The binder covers a surface made of one helix, a neighboring loop and the start of another helix on the target, a response regulator receiver domain-containing protein from Desulfacinum. Hydrophobic side chains line the middle of this patch, with charged and polar ones around it.

Target sequence: MEAVDQTREPAQPAGPLPRLDGCRMLLVDDEPNLLEVGEQLLSLQGIRALTASSGEEALEILRSTRPLPDCIILDLNMPGMGGAGCLREIIHAWPDLPVIVSTGYLETETRSRLLAMGAFDCVEKPYRFETVLDMARRALWVKQGSR

Starting minibinder, 94 residues: QIIEIEIDSNGRVKLRAESKGKTLIVVIEPKGEEVDEEEEEEREYALKTLIPFLEDVAELLDRMNDRSLKKLIKILLRYAKRNGFEMRVKVIIN

The binder's first helix lies against target L34, V37, L41, R128 and F129. Its second follows target N33, E36, V37 and Q40, and the loop between them reaches target L44. All structures here are computed, and every gain, loss or neutral result is likewise an estimate rather than a measurement. Substitutions are always in the binder, and each trial is compared with the current lead, initially the starting design.

## Trial 1: D56S

Binder D56, in the first helix, forms a salt bridge with target R128, hydrogen bonds to the F129 backbone and packs against L41, R128 and F129. D56S scores below the starting design. Serine keeps only the hydrogen bond, which suggests that the aspartate's charge and reach both matter beside the arginine.

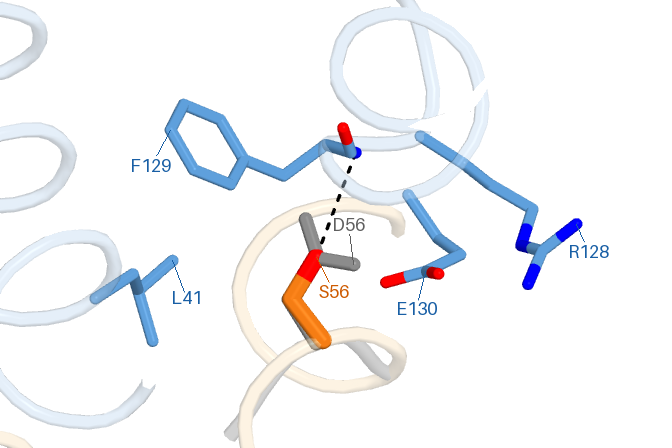
D56S near target L41, R128, F129 and E130, with the old side chain gray, the new one orange and target residues blue. Only one of the repeated predictions is pictured each time, with dashes for its possible hydrogen bonds; the description keeps to bonds found in a majority of the models.

## Trial 2: L72R+I75K

In the binder's second helix, L72 rests on target V37, Q40 and L41, and I75 on E36. The pair brings a large predicted loss, and the variant cannot be placed reliably on the target. Forcing a charge against valine and leucine at position 72 is a plausible cause, though the lysine may contribute.

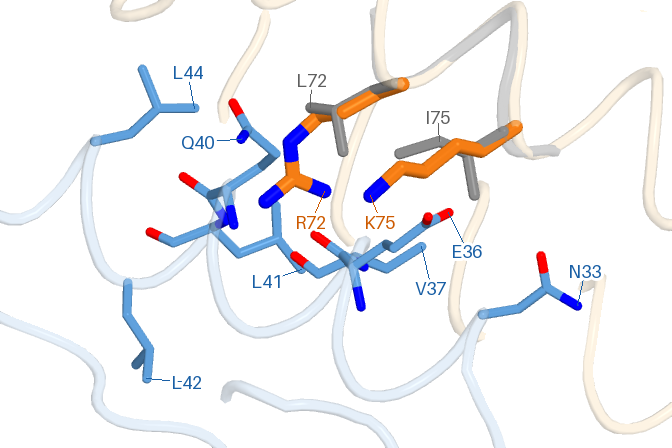
L72R+I75K laid onto the earlier design's pose, with target E36, V37, Q40 and L41.

## Trial 3: E59K+I75L

Binder E59 makes a salt bridge with target R128, while I75 contacts target E36. Predicted binding is reduced, and the binding geometry becomes uncertain. Isoleucine to leucine is a mild change, so the likelier culprit is the lysine, which could repel the arginine that glutamate attracts.

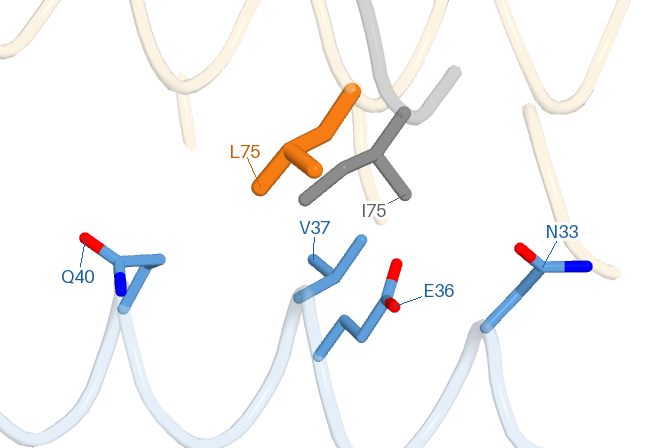
I75L beside target N33, E36, V37 and Q40.

## Trial 4: I75F+L76V

Binder I75 sits against target E36, and its neighbor L76 grazes target V37. The variant is inferior by the score. F75 spreads over target E36, V37 and Q40, but V76 makes no lasting contact. Binder K71 and L72 leave target Q40, and binder R78 loses its salt bridge with E36. Despite some new packing elsewhere, the reshaped helix face seems to fit less well.

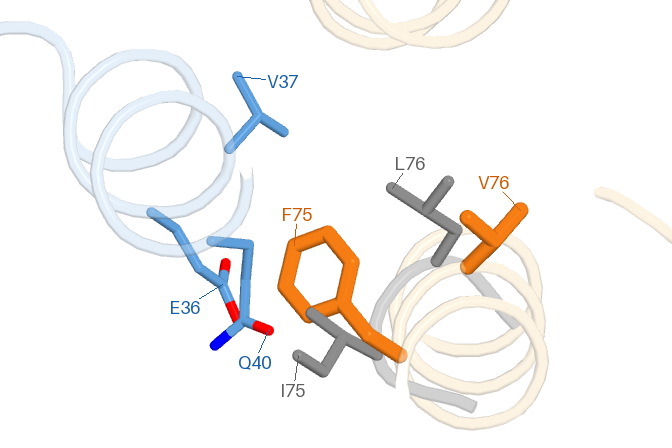
I75F+L76V with target E36, V37 and Q40, the old binder laid onto the new pose.

## Trial 5: K71R

Binder K71, in the second helix, leans on target Q40. With arginine there, predicted binding is essentially unchanged. R71 touches the same glutamine, so either long, positive side chain appears to serve. The starting design remains the current lead.

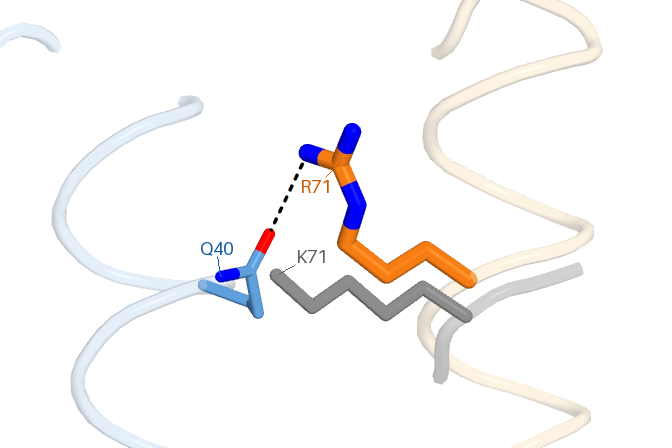
K71R next to target Q40.

## Trial 6: M64F+I75N

M64, in the binder's connecting loop, contacts target L44, and I75 contacts target E36. Together these substitutions are predicted to improve binding, and the variant becomes the current lead.

F64 stays on L44, while N75 hydrogen bonds to target N33 and packs against N33 and E36. Binder R63 also gains a hold on L44 and F53 reaches target L41, although some contacts lapse, including the bridge from binder R78 to E36. An aromatic ring plausibly suits the leucine, and a small amide the polar rim, but the credit cannot be divided.

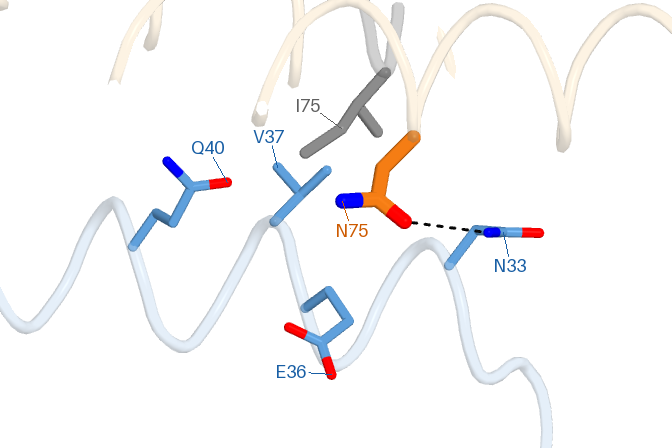
I75N among target N33, E36, V37 and Q40.

## Trial 7: Y45F+N75E

Binder Y45, in the first helix, only brushes target N77 and K125, while N75 engages target N33 and E36. This variant scores far below the current lead. F45 settles against K125, and E75 still hydrogen bonds to N33, but binder S68 loses a backbone hydrogen bond to target Q40. E75 also puts a negative charge against E36, and repulsion there may outweigh the retained bond.

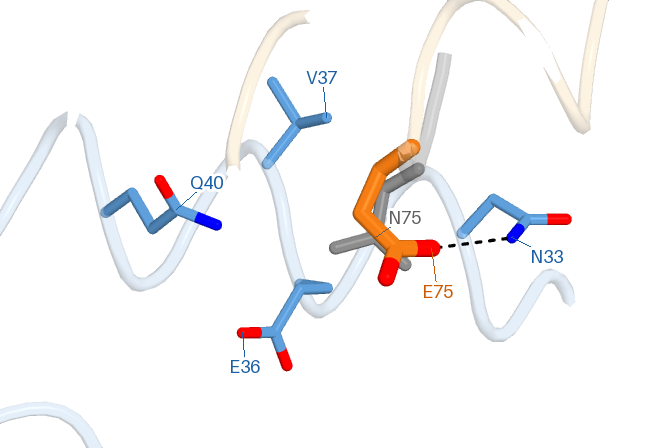
N75E with target N33, E36, V37 and Q40.

## Trial 8: Y45V+D56S

Binder Y45 lies at the fringe of target N77 and K125, whereas D56 holds target R128 and the F129 backbone. The result is a predicted loss. V45 hardly reaches target G104, and S56 packs against L41 and F129 with neither the salt bridge nor the hydrogen bond. Since D56S alone also lowers the score, it probably explains at least part of this result.

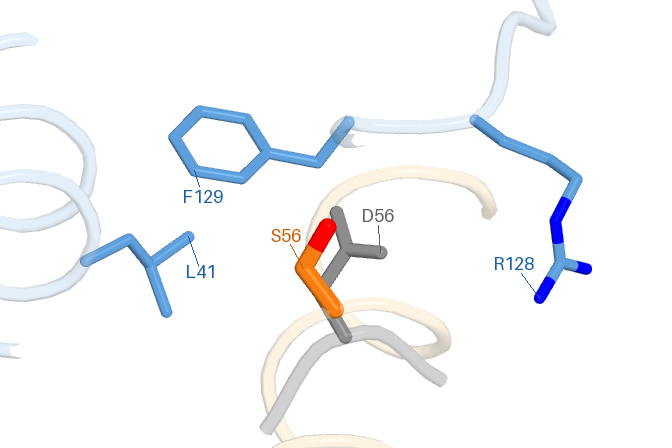
D56S facing target L41, R128 and F129.

## Trial 9: E55L+L60R

In the binder's first helix, E55 lies against target R128 and L60 against target L44. Predicted binding is improved, and both substitutions join the current lead.

L55 still contacts R128. R60 keeps L44, adds target F129 and forms a salt bridge with E130, although it comes near the like charge of R128 and binder L72 loses target L41. Arginine can lay its hydrocarbon stem on nonpolar residues while its tip reaches an acid. That may explain the gain, but L55 could share in it.

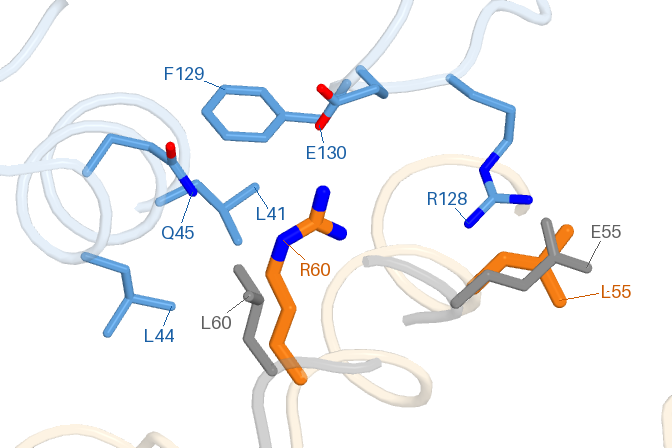
E55L+L60R with target L44, R128, F129 and E130.

## Trial 10: K48M+F64D

Binder K48, in the first helix, skims target G104, K125 and P126, and loop residue F64 covers target L44. The pair is predicted to impair binding severely, and no dependable complex emerges. Because K48 has so little contact to lose, suspicion falls on the aspartate, a poor partner for leucine.

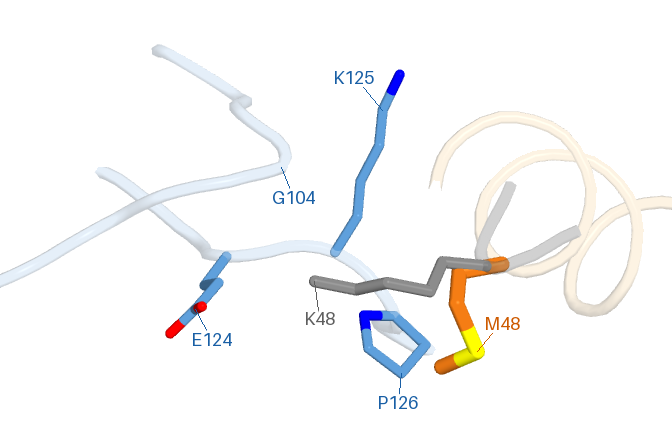
K48M laid onto the earlier design's pose, near target G104, E124, K125 and P126.

## Trial 11: D56I+N75R

Binder D56 bonds to target R128 and F129, and N75 to target N33. The variant is far inferior by the score, with its placement on the target unresolved. Isoleucine can supply neither the salt bridge nor the side-chain hydrogen bond of D56. Arginine might be expected to pair with target E36, but any such benefit does not rescue the combination.

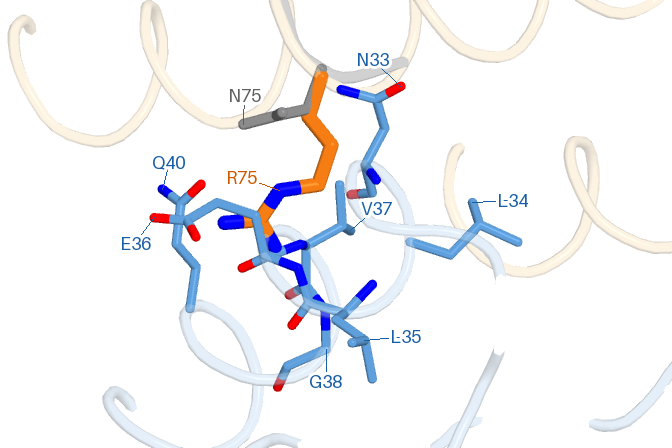
N75R laid onto the earlier design's pose, with target N33, E36, V37 and Q40.

## Trial 12: Y45M+S68F

In the current lead, binder Y45 hydrogen bonds to target K125, and S68, in the second helix, makes a backbone hydrogen bond with target Q40. The variant scores below that design. F68 retains the bond and adds packing on Q40 and L44, but M45 only grazes target G104, and binder L72 loses its own backbone bond to Q40. The added bulk apparently fails to repay the lost polar contacts.

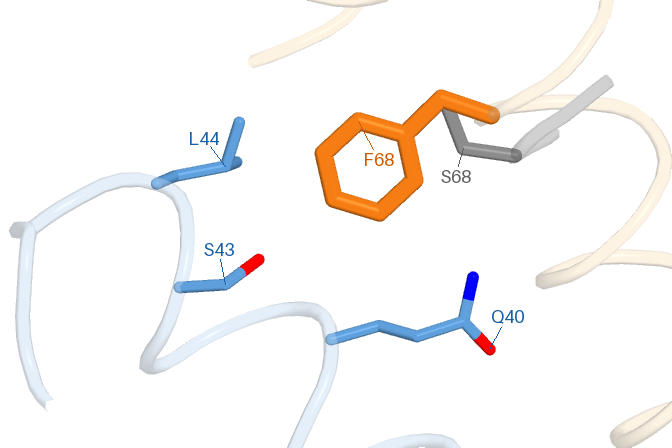
S68F against target Q40, S43 and L44.

## Trial 13: P52T

Binder P52 lies within the first helix and now touches target P126. Threonine gives a predicted gain and is carried into the current lead.

T52 packs along target P126, Y127 and R128. Binder Y45 gains packing on target K125, and binder R60 no longer crowds R128. Proline lacks the backbone NH needed for regular helical hydrogen bonding, so replacing it may let the helix settle better against the target loop. This gain belongs to a single substitution.

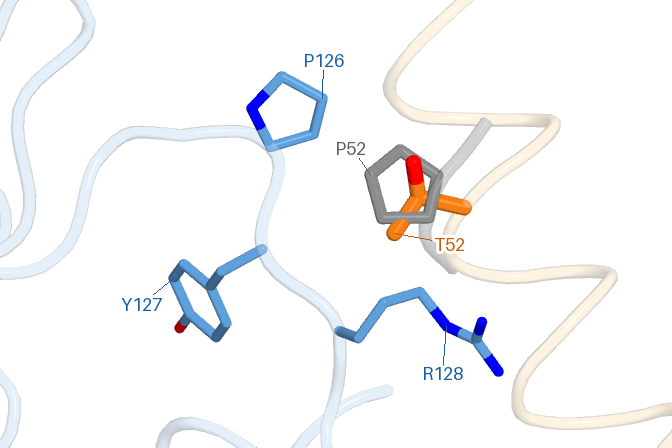
P52T alongside target P126, Y127 and R128.

## Trial 14: R60A+R63M

Binder R60 contacts target L44 and F129 and bridges to E130, while R63, also in the first helix, rests on L44. Predicted binding is reduced. M63 preserves its contact, but A60 scarcely reaches L44 and loses the rest. Other contacts shift both ways, with the binder's hold on target Q40 and L41 diminished. The result supports a role for R60's length and charge without isolating it.

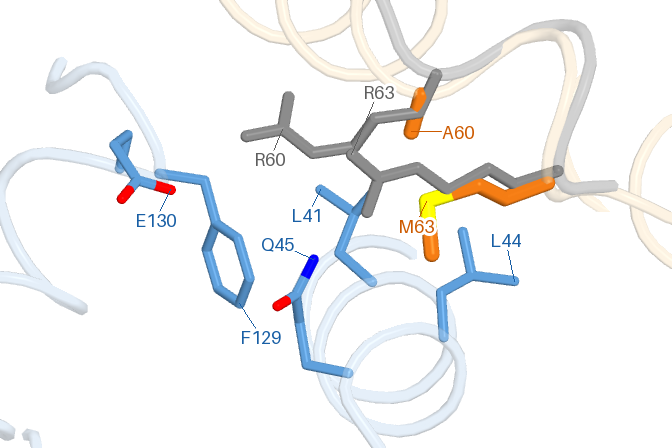
R60A+R63M near target L44, F129 and E130.

## Trial 15: K48S+T49V

In the binder's first helix, K48 makes only glancing contact with target P126, and T49 sits on target L34. The variant scores about level with the current lead, which is retained. S48 packs against P126, and V49 against L34. Valine and threonine have similar shapes, so shape may count for more than polarity at position 49.

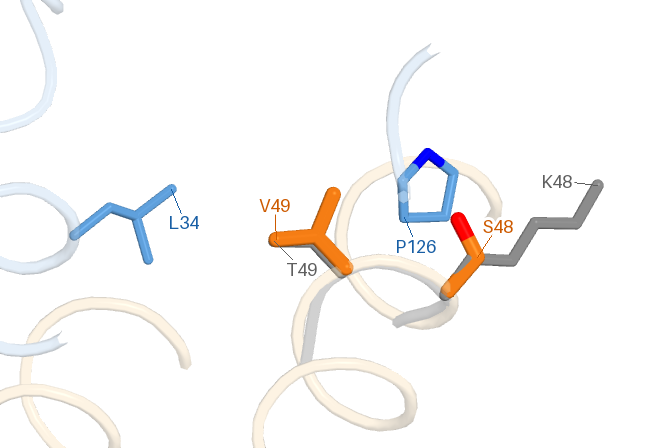
K48S+T49V with target L34 and P126.

## Trial 16: K71R

Binder K71 now forms a salt bridge with target E36 as well as touching Q40. Arginine again has a neutral predicted effect and is not adopted. R71 keeps both contacts and adds a bridge to target E39, while binder R60 slips off target F129. An extra salt bridge need not help, perhaps because water competes for charges at the rim.

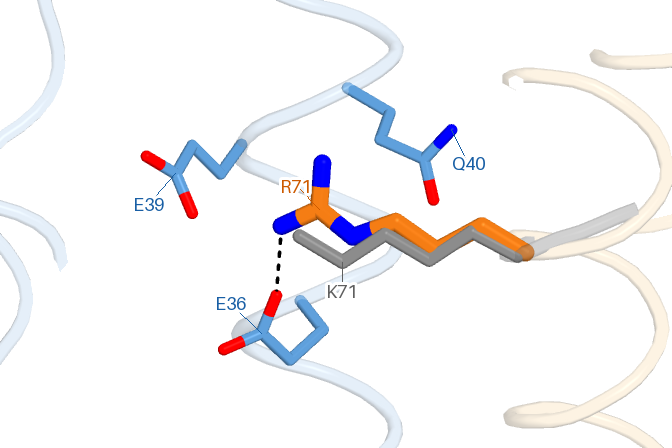
K71R with target E36, E39 and Q40.

## Trial 17: K48R

Binder K48 lies just within reach of target P126. With K48R, predicted binding stays about the same, and the current lead stands. Arginine is equally marginal there, consistent with a position that contributes little.

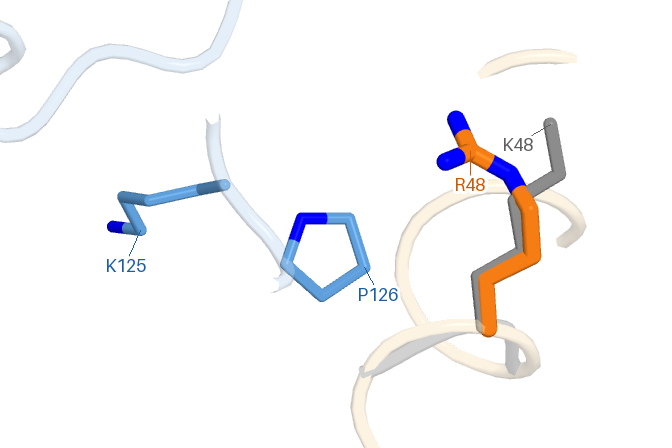
K48R near target K125 and P126.

## What this target wants

The best design overall comes from trial 13 and carries P52T+E55L+L60R+M64F+I75N. It scores far above the starting design, and its interface is predicted with confidence.

Final sequence: QIIEIEIDSNGRVKLRAESKGKTLIVVIEPKGEEVDEEEEEEREYALKTLITFLLDVAERLDRFNDRSLKKLIKNLLRYAKRNGFEMRVKVIIN

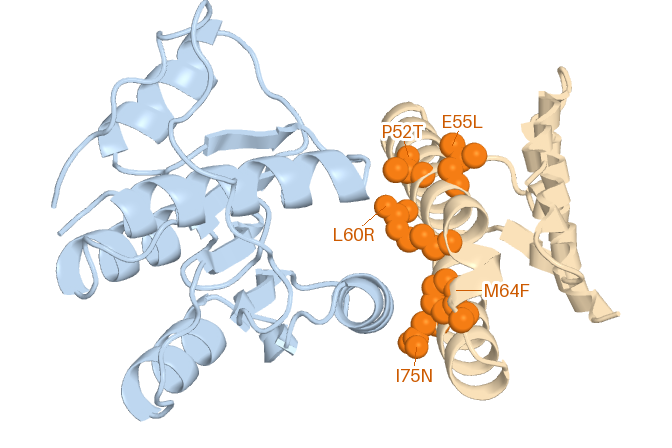
The final complex, with the target pale blue, the binder pale orange and side chains that differ from the start as orange spheres.

The predictions favor a hydrophobic center, with binder F53, L72 and L76 covering target L34, V37 and L41, and F64 on L44. Beside it they favor matched charges: binder D56 and E59 for target R128, and R60 for E130. Single substitutions give the clearest evidence, supporting aspartate over serine at binder position 56 and threonine over proline at 52. Preferences drawn from paired substitutions are less certain.

At the polar rim, the favored design has a small neutral amide at binder position 75, bonding to target N33, and a positive residue at 71 near E36, where lysine and arginine do equally well. Binder positions 48 and 49 tolerate modest changes. Y45 is worth keeping on target K125 and P126, though it is never tested alone.

The predictions argue against removing the acids facing target R128, shortening binder R60, or putting charge at binder positions 64, 72 or 75. Variants that add an aromatic ring at 68 or 75 also score lower despite wider packing, so a new contact should be weighed against those lost around it.